# Side-chain replacements in an antibody against an Hsp20 family protein

The target was an Hsp20/alpha crystallin family protein from a Calditrichota bacterium.

Target sequence: MTDPKHHSLKPATSTSLQLISPVRADLLPRPRYYLVPEVEIIATAQEILLIIDMPGVPDEWLDVVLDRDQLTVEGIVRMPAEIAANERHFFAFRRQFRIEESIDRRKVSGSFRDGELRIHLPRQDGAKPVKIRIK

Starting antibody Fv, with the heavy and light chains each numbered sequentially: VH: DVQLKQSGPGLVQPSQSLSITCTVSGFSLTNQKIHWVRQSPGKGLEWLGVIRWDGKTKYNAAFISRLTISKDNSKSQVFFKMNSLQANDTGIYYCGRILILSKNSYWGQGTSVTVSS VL: DIQMTQTTSSLSASLGDRVTISCRASQDDVPILNWYQQKPDGTVKLLIYYTGLLGSGVPSRFSGSGSGTDYSLTISNLEQEDIATYFCQQLFSLPFTFGGGTKLEIK

Predicted complex (target, then binder):
């Protein structure tokens, strides 16, 4: 019994902010920076699970949108004082995913707690792997 | 194509309950927030509350004692119920997908509600 | 609660004019702020989100700006279809309050 059923339970979450995809400063009044959040993807026969790290995003500043086959996740954070010289800075986590046709979009679900977003993307019943039987 | 279509009675007697159904299409309620807003002659636009994609609700404190927002994900419907209506509750009630950092916010057509004696 | 104040309740302007509609917040730095257009038939459309970003399908003659407590919507080259009531909404903290609205008429 040495087969753990899960991938990493502790995403590689940094407590410091990383600037990966900066928005040009001349795009005010947008959030000053856009960051690509760290994502863990766990695929099983029944679903794809996305675990998305957005530390510091409050519930009120999180949007999750699935329009047709495009899933967009956006969360706004106030820049911590120890990272920014001015308290007026905000940044946004933003990540987009293209959702495969094998996913049942009506059964997408998830939860958000303490900066961790979990999105469950169940596969359609006909998309399950077929087991081959040997006499 | 995102759409929010509202139904419900237009005329309500005082002290009775108001029920409005917001039927959505073009997206799944399991991954969206739906807000409720009203417009009245005396107070203009008022935010009433929101139901999140995870089912959690937040209400304007002025309405929390008489307002319930719920949903049925399988029917793509959000339900708005407000009790103990008075004349100053007369107005237009809207549901809406209101997003903070997206160009794709949409409102329902509104439900005109008159509270008369 | 954050109060949003639109001191101008109605405004008349001529076709082709540039107009600016103001919205003032009761506290500093509320950049999560939307602008909406409400047509006379009650239809509501997003114009501007996050202070200055254009909503879907919104003509570029609409623009938004602001910082601190002062935010504005600017409409350049007014057209007949711009007859509407315009209001701001802050989505920074609960409850997500609205301005009182500014009714625009073409004279």
């Amino acid at each position: 019994m040495t087969d753990p059923k899960h991938h990493s339970l502790k995403p590689a979450t940094s407590t410091s902010l990383q600037l990966i995809s900066p928005v040009r400063a001349d795009l005010l009044p947008r959030p000053r920076y856009y960051l690509v959040p760290e994502v863990e993807i766990i695929a099983t026969a029944q679903e794809i699970l996305l675990i998305i790290d957005m530390p510091g995003v409050p519930d009120e500043w999180l949007d999750v949108v699935l329009d047709r086959d495009q899933l967009t996740v956006e969360g706004i954070v106030r820049m911590p004082a120890e990272i920014a010289a001015n308290e007026r800075h905000f940044f946004a986590f933003r990540r987009q995913f293209r959702i495969e046709e094998s996913i049942d979009r009506r059964k997408v679900s998830g939860s958000f707690r303490d900066g961790e977003l979990r999105i469950h993307l169940p596969r359609q019943d006909g998309a399950k792997p077929v087991k081959i039987r040997i006499k | 194509d995102v759409q929010l279509k509202q139904s419900g009675p237009g005329l309500v007697q005082p002290s009775q309950s108001l029920s409005i159904t917001c039927t959505v299409s073009g997206f799944s309620l399991t991954n969206q927030k739906i807000h409720w807003v009203r417009q009245s002659p005396g107070k203009g636009l008022e935010w009433l509350g929101v139901i999140r994609w995870d089912g959690k609700t937040k209400y304007n404190a002025a309405f929390i004692s008489r307002l319930t927002i719920s949903k049925d994900n399988s029917k793509s419907q959000v339900f708005f119920k407000m009790n103990s209506l008075q004349a100053n509750d007369t107005g237009i009630y809207y549901c809406g997908r209101i997003l903070i950092l997206s160009k794709n916010s949409y409102w329902g057509q509104g439900t005109s509600v008159t509270v008369s004696s | 609660d954050i109060q949003m104040t639109q001191t101008t309740s109605s405004l008349s302007a001529s076709l082709g004019d540039r107009v600016t509609i103001s919205c003032r917040a009761s506290q500093d730095d509320v950049p999560i702020l939307n602008w909406y257009q409400q047509k006379p038939d009650g239809t509501v459309k997003l114009l501007i989100y996050y202070t200055g970003l254009l909503g879907s399908g919104v003509p570029s003659r609409f623009s938004g700006s602001g910082s601190g407590t002062d935010y504005s919507l600017t409409i350049s080259n007014l057209e007949q279809e711009d007859i509407a009531t315009y209001f701001c909404q802050q989505l920074f903290s609960l409850p997500f309050t609205f301005g009182g609205g500014t009714k625009l008429e073409i004279k």

All structures and effects on binding described here came from computation rather than experiment.

## Trial 1. Heavy Asn104Asp/light Gly52Arg

Heavy Asn104Asp/light Gly52Arg was predicted to destabilize the complex greatly relative to the starting design, the first baseline. Heavy Asn104, in CDR-H3, had made no steady target contact, and light Gly52, in CDR-L2, had only grazed target Pro29. The variant could not be placed reliably on the target, and such sparse contacts did not explain the loss.

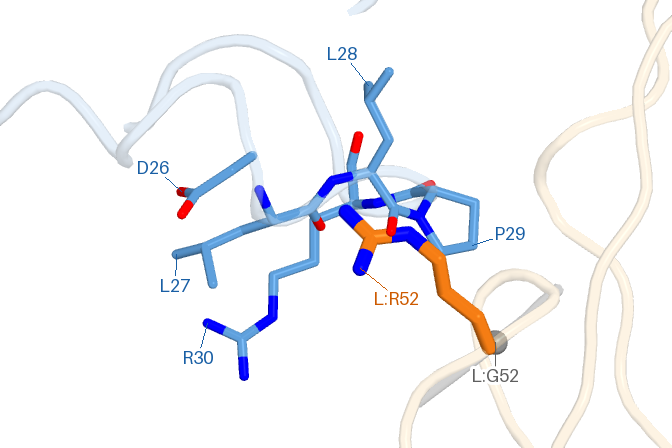
Light Gly52Arg laid onto the baseline pose near target Leu28, Pro29 and Arg30, with the old residue in gray, the new side chain in orange and the target in blue. Each close-up shows one of several predicted models, with close polar atoms joined by dashes; the text counts only contacts that most of the models share.

## Trial 2. Heavy Asn31Thr/Ile100Met

With heavy Asn31Thr/Ile100Met, computed binding went down sharply. Heavy Asn31, in CDR-H1, had rested against target Val64. Heavy Ile100, in CDR-H3, had contacted target Trp61, Asp63 and Ile76, while its backbone hydrogen-bonded to Asp63. Flexible methionine may have fitted this site less well than branched isoleucine, but the variant's pose was uncertain and neither replacement was tested alone.

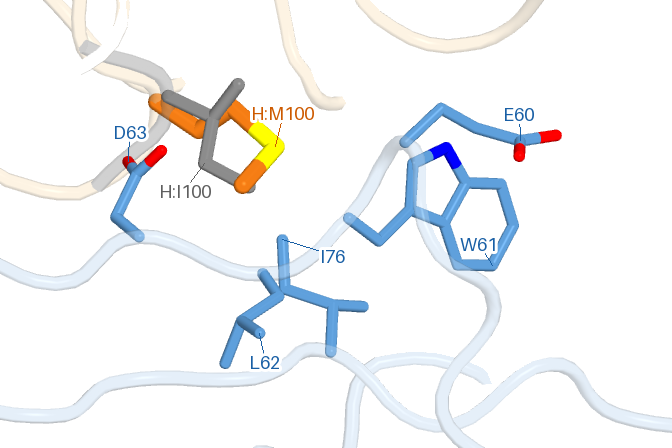
Heavy Ile100Met beside target Trp61, Asp63 and Ile76.

## Trial 3. Heavy Gln32Tyr/Ile100Asn

Heavy Gln32Tyr/Ile100Asn ranked far worse than the baseline and gave no dependable binding arrangement. Heavy Gln32, in CDR-H1, had lain against target Val65, where tyrosine would need more room. Asparagine at heavy position 100 would put a polar amide against the largely nonpolar target Trp61 and Ile76. Either mismatch could have contributed.

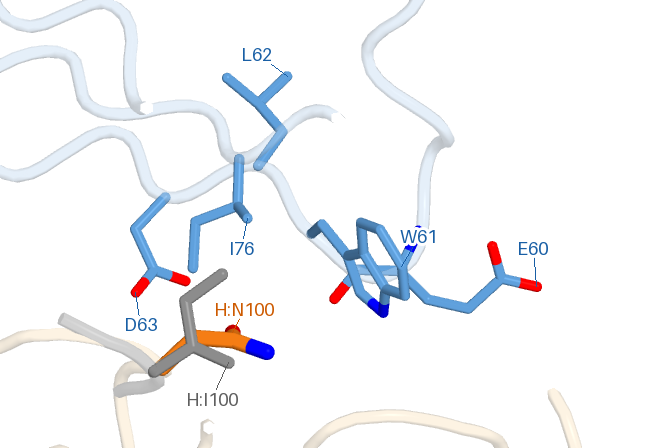
Heavy Ile100Asn superimposed on the baseline pose, with target Trp61, Asp63 and Ile76.

## Trial 4. Heavy Thr30Asn/Gln32Ile

Heavy Thr30Asn/Gln32Ile, both in CDR-H1, left computed binding essentially unchanged, and the baseline was retained. Heavy Thr30 had only brushed target Arg106 and Val108, whereas asparagine hydrogen-bonded to both their backbones and rested against Val108. Heavy Ile32 preserved the contact with target Val65.

Elsewhere, heavy Lys33 gained a hydrogen bond to the backbone of target Asp59, but heavy Trp53 lost contact with target Ser111 and Phe112, and heavy Ile100 lost its packing against target Asp63. The gains and losses may have cancelled.

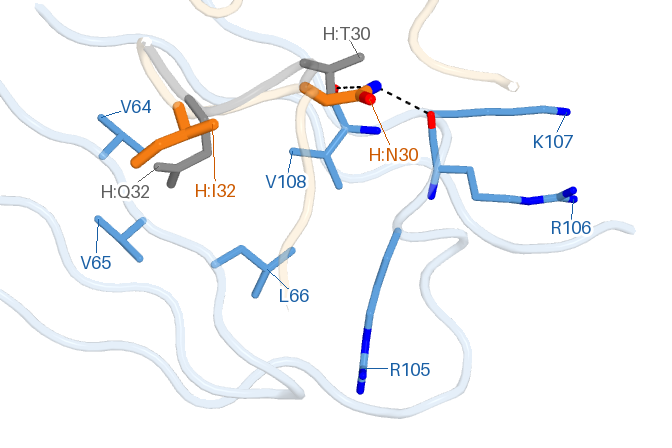
Heavy Thr30Asn/Gln32Ile with target Val65, Arg106 and Val108.

## Trial 5. Heavy Leu99Lys/light Asp29Glu

Heavy Leu99Lys/light Asp29Glu produced a large predicted loss. Heavy Leu99, in CDR-H3, had sat against target Asp63 and Val65, while light Asp29, in CDR-L1, had no persistent partner. Lysine might in principle have paired with Asp63, but no trustworthy pose emerged. A plausible cost was the burial of its charge beside Val65.

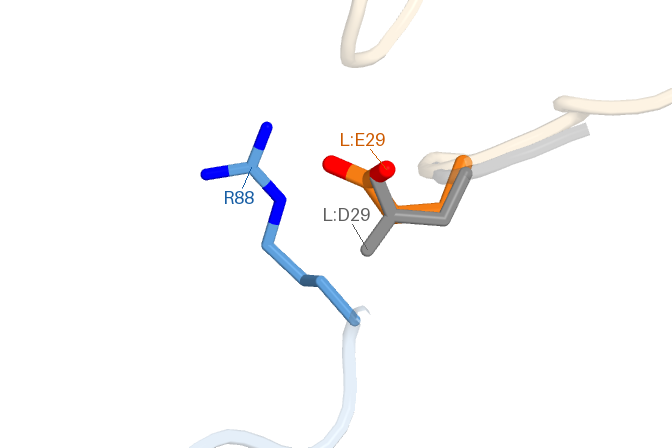
Light Asp29Glu overlaid on the baseline pose near target Arg88.

## Trial 6. Heavy Leu99Phe/Asn104His

After heavy Leu99Phe/Asn104His, the modelled interaction became much weaker and its geometry uncertain. Phenylalanine kept heavy position 99 hydrophobic, but its rigid ring may not have fitted where leucine met target Asp63 and Val65. Together with trial 5, this suggested that both shape and polarity mattered there. Heavy Asn104 had lacked a steady contact, although histidine could have altered the conformation of CDR-H3.

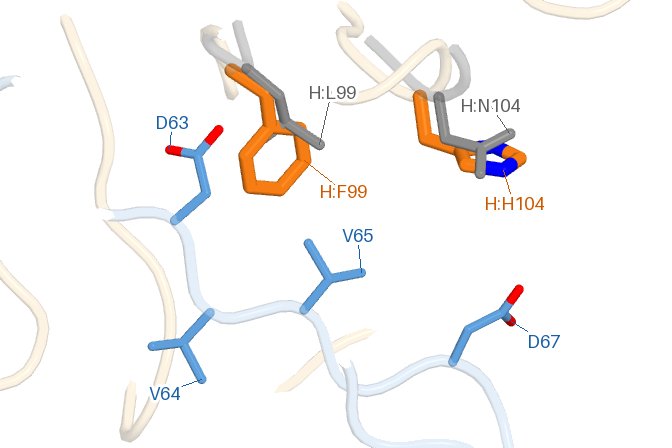
Heavy Leu99Phe/Asn104His with target Asp63, Val65 and Asp67.

## Trial 7. Heavy Leu101Pro/light Tyr50Ser

Heavy Leu101Pro/light Tyr50Ser was predicted to destabilize the complex severely. Heavy Leu101, in CDR-H3, had contacted target Pro31, Tyr34 and Ile76. Light Tyr50, in CDR-L2, had covered an overlapping patch of target Pro29, Arg30, Pro31 and Ile76. Proline restricts the backbone and serine offers little nonpolar surface, so the pair probably uncovered this patch, though the new contacts could not be established.

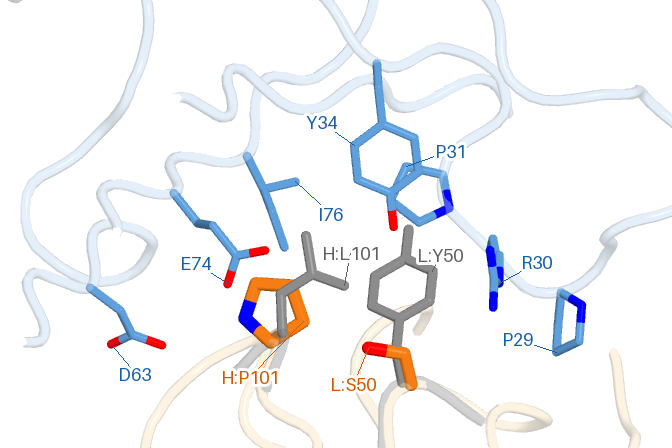
Heavy Leu101Pro/light Tyr50Ser laid onto the baseline pose beside target Pro29, Arg30, Pro31, Tyr34 and Ile76.

## Trial 8. Heavy Ile100Ala/Asn104Ser

Heavy Ile100Ala/Asn104Ser ranked far worse, with no well-defined pose. Alanine is nonpolar but lacks most of the bulk that isoleucine had pressed against target Trp61 and Ile76, so it may have left a gap. However, every variant altered at heavy Asn104 had fared badly, and an indirect role for that residue remained possible.

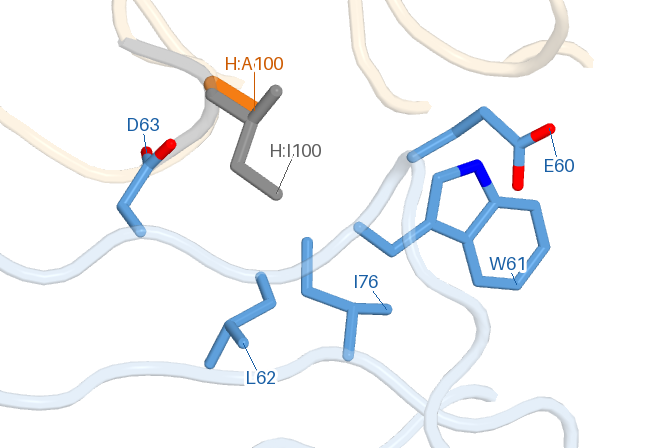
Heavy Ile100Ala placed in the baseline pose among target Trp61, Asp63 and Ile76.

## Trial 9. Heavy Ile100Pro/light Pro31Glu

With heavy Ile100Pro/light Pro31Glu, computed binding fell steeply, and the antibody's placement became unreliable. Light Pro31, in CDR-L1, had touched target Phe90. Proline at heavy position 100 removed the backbone NH and constrained the loop, which could have disrupted the hydrogen bond to target Asp63 and the packing around it. This trial alone could not apportion the loss.

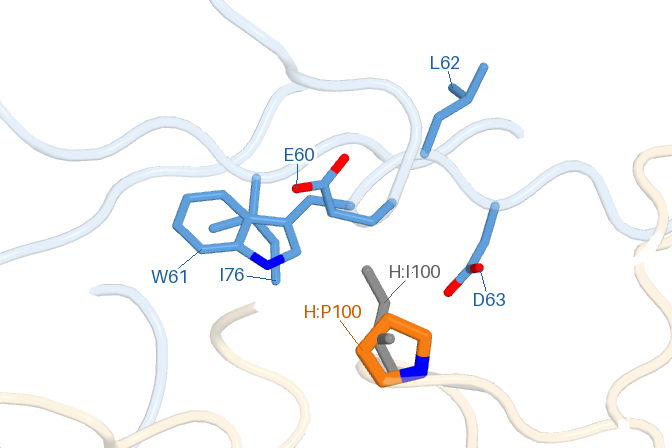
Heavy Ile100Pro next to target Trp61, Asp63 and Ile76.

## Trial 10. Heavy Asn31Ile/Trp53Leu

Heavy Asn31Ile/Trp53Leu was predicted to stabilize the complex greatly and became the new baseline. Heavy Asn31 had packed only against target Val64, but isoleucine also reached Leu66, Val108 and Ser109. This mostly aliphatic patch probably suited a hydrocarbon side chain better than an amide.

In CDR-H2, heavy Trp53 had spanned target Val64, Gly110, Ser111, Phe112 and Leu117, whereas leucine retained only Gly110. Target Asp63 lost its salt bridge with heavy Lys33 and gained a hydrogen bond from the backbone of heavy Leu101. Since both replaced residues had bordered Val64, the smaller leucine may have made room for isoleucine, but the gain could be credited only to the pair.

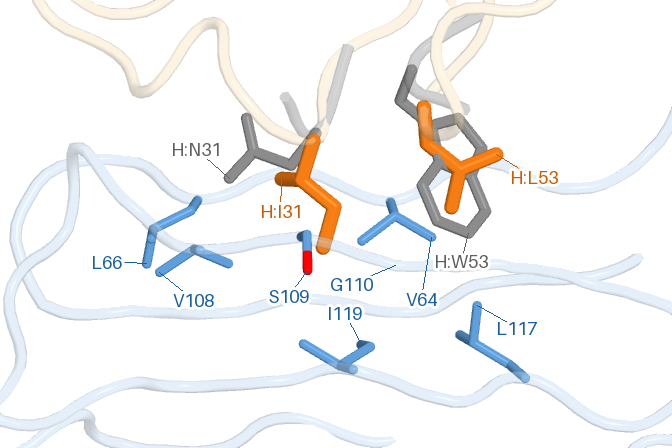
Heavy Asn31Ile/Trp53Leu with target Val64, Leu66, Val108, Ser109 and Gly110.

## Trial 11. Heavy Gly26Ala/Asp54Ser

Heavy Gly26Ala/Asp54Ser brought a large predicted loss against the new baseline. Heavy Gly26, in CDR-H1, had made only glancing contact with target Asp67 and Arg68, as had heavy Asp54, in CDR-H2, with target Gly110 and Ser111. The variant had no reliable pose, and these marginal contacts did not account for the result.

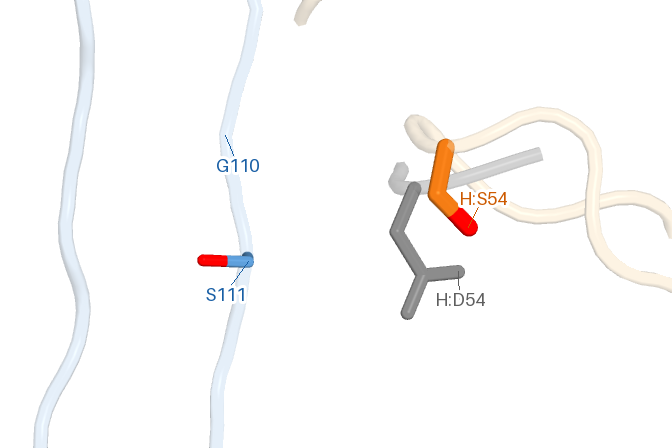
Heavy Asp54Ser superimposed on the baseline pose near target Gly110 and Ser111.

## Trial 12. Heavy Leu53Arg/Ser102Asn

Heavy Leu53Arg/Ser102Asn made the modelled interaction much weaker and left the new contacts undetermined. Heavy Leu53 had rested on target Gly110, and heavy Ser102, in CDR-H3, had just reached target Glu74. Heavy position 53 had accommodated tryptophan and leucine, so charged arginine may have been ill suited to the nearby target Val64 and Leu117. A contribution from the asparagine could not be excluded.

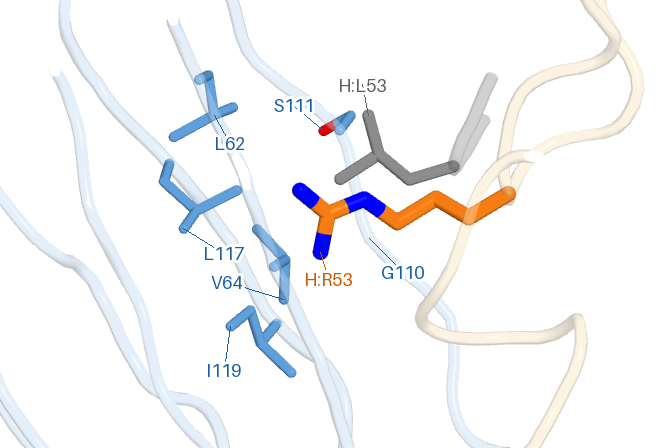
Heavy Leu53Arg overlaid on the baseline pose, with target Val64, Gly110, Ser111 and Leu117.

## Trial 13. Heavy Arg52Gln/light Leu53Trp

Heavy Arg52Gln/light Leu53Trp ranked about level with the baseline and was not carried forward. In CDR-H2, glutamine gave up the salt bridge from heavy Arg52 to target Asp59. In CDR-L2, light Leu53 had contacted target Arg30, while the larger tryptophan reached Arg24 and Leu28 and hydrogen-bonded to the backbone of Pro29.

Among other shifts, heavy Thr30 and Gln32 gained hydrogen bonds to the target backbone, and heavy Arg97 lost its salt bridge with target Asp67. The interface appeared to have traded interactions of similar worth.

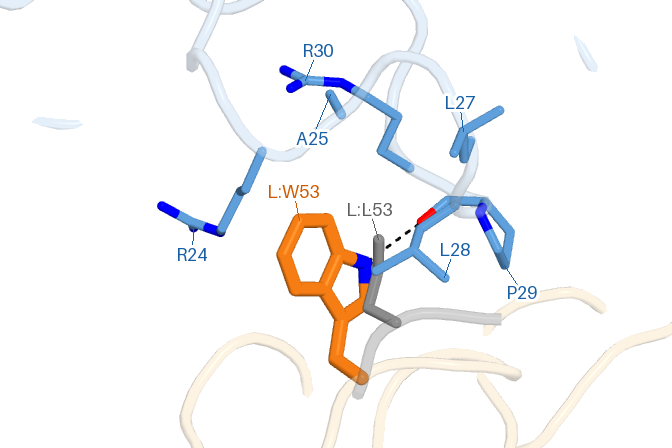
Light Leu53Trp beside target Arg24, Leu28, Pro29 and Arg30.

## Trial 14. Heavy Ile31Val/light Phe92Leu

For heavy Ile31Val/light Phe92Leu, computed binding went far down, and no convincing pose was found. Valine shortened the side chain that had contacted target Val64, Leu66, Val108 and Ser109. Light Phe92, in CDR-L3, had lain against target Trp61 and Phe90, with its backbone hydrogen-bonded to Trp61, and leucine removed its aromatic ring. Both replacements were hydrophobic, suggesting that at least one site also required the original size or shape.

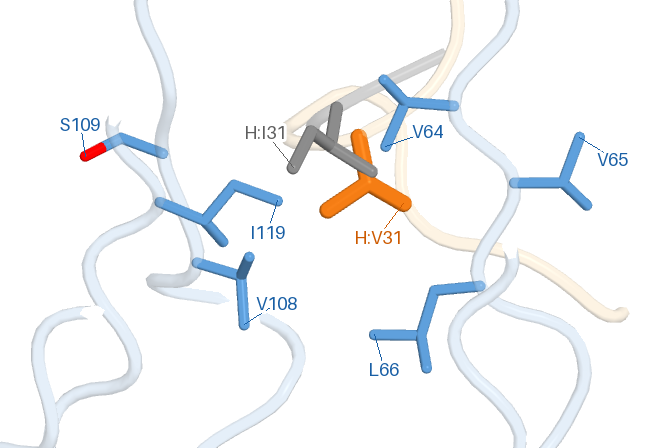
Heavy Ile31Val laid onto the baseline pose among target Val64, Leu66, Val108 and Ser109.

## Trial 15. Heavy Gly26Ala/Lys33Arg

Heavy Gly26Ala/Lys33Arg had no appreciable predicted effect, so the baseline stood. Heavy Ala26 merely skimmed target Asp67. Heavy Arg33, also in CDR-H1, kept lysine's hydrogen bonds to the backbone of target Asp59 and Leu62 and added packing against Asp59. Light Asp28 gained a salt bridge to target Arg88, which light Asp29 also came to touch.

Either basic side chain thus seemed adequate at heavy position 33. The tolerance of Gly26Ala here also pointed to heavy Asp54Ser as the likelier cause of the loss in trial 11.

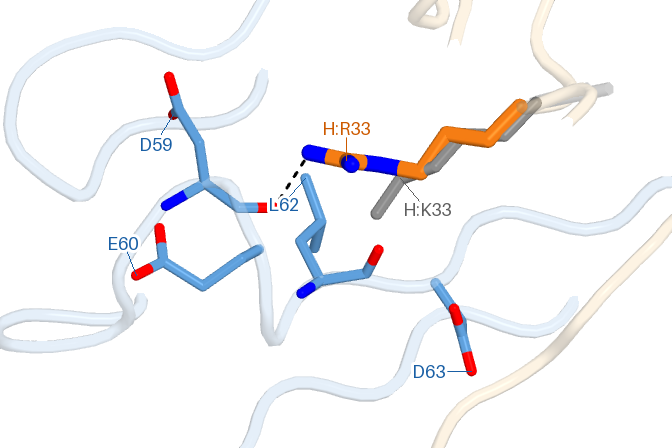
Heavy Lys33Arg with target Asp59, Leu62 and Asp63.

## Trial 16. Light Pro31Glu/Leu94Tyr

Light Pro31Glu/Leu94Tyr gave a predicted gain and became the baseline. Light Glu31 kept proline's contact with target Phe90 and added one with Arg30, whose positive charge may have suited it, although no salt bridge was seen. In CDR-L3, light Tyr94 stayed against target Glu60 and added a hydrogen bond to Asp59, which a leucine side chain cannot form.

Heavy Leu53 also reached target Ser111, while heavy Leu101 lost its backbone hydrogen bond to target Asp63. Neither replacement was isolated, but the presence of light Glu31 here made heavy Ile100Pro the more probable problem in trial 9.

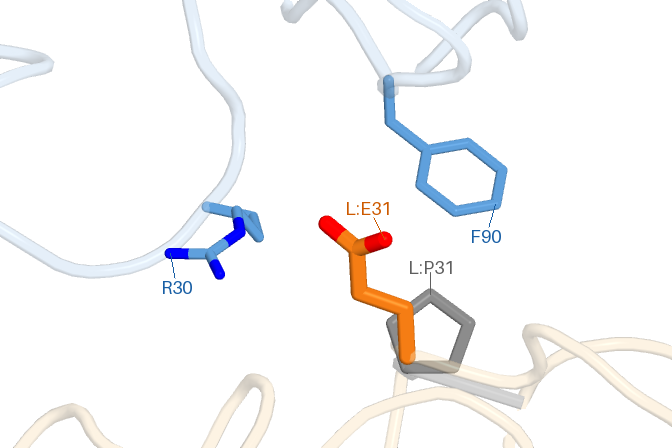
Light Pro31Glu with target Arg30 and Phe90.

## The final design

The best design combined heavy Asn31Ile/Trp53Leu with light Pro31Glu/Leu94Tyr. It ranked far better than the start, and its interface was predicted with confidence.

Final sequence: VH: DVQLKQSGPGLVQPSQSLSITCTVSGFSLTIQKIHWVRQSPGKGLEWLGVIRLDGKTKYNAAFISRLTISKDNSKSQVFFKMNSLQANDTGIYYCGRILILSKNSYWGQGTSVTVSS VL: DIQMTQTTSSLSASLGDRVTISCRASQDDVEILNWYQQKPDGTVKLLIYYTGLLGSGVPSRFSGSGSGTDYSLTISNLEQEDIATYFCQQLFSYPFTFGGGTKLEIK

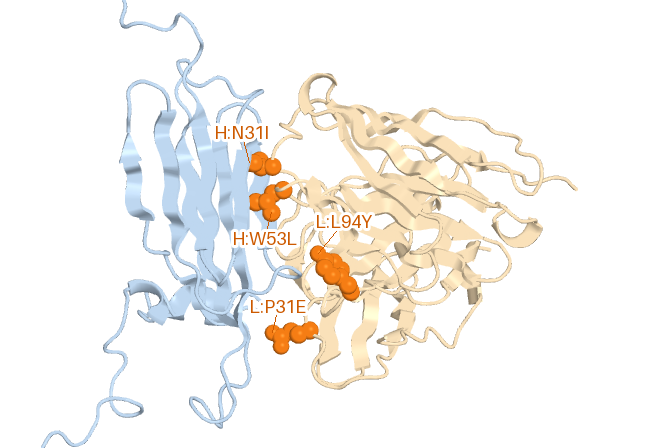
The whole final complex, with the target in pale blue, the antibody in pale orange and the side chains that differ from the start as orange spheres.

## What the predictions favored

The predictions favored closely fitting hydrophobic side chains at the center of the interface. Heavy Leu99, Ile100 and Leu101, with light Ile32, Tyr50 and Phe92, covered the surface formed by target Pro31, Trp61, Val65, Ile76 and Phe90. Backbone hydrogen bonds tied heavy Ile100 to target Asp63 and light Phe92 to target Trp61. The largest predicted gain paired isoleucine at heavy position 31, against target Val64 and Val108, with leucine in place of tryptophan at heavy position 53.

Around this center, the favored design offered complementary charges and hydrogen-bond donors. Heavy Arg52 and Arg97 paired with target Asp59 and Asp67, respectively, and light Asp29 with target Arg88. Lysine or arginine at heavy position 33 bonded to the target backbone. Light Glu31 near target Arg30 and light Tyr94 near target Asp59 were favored together.

The predictions disfavored variants that shrank or reshaped the central side chains, or put charge or proline among them, although each such replacement had a companion that may have shared the cost. Variants altered at heavy Asp54 or Asn104 also ranked poorly despite little direct contact there, and added hydrogen bonds did not always raise computed binding.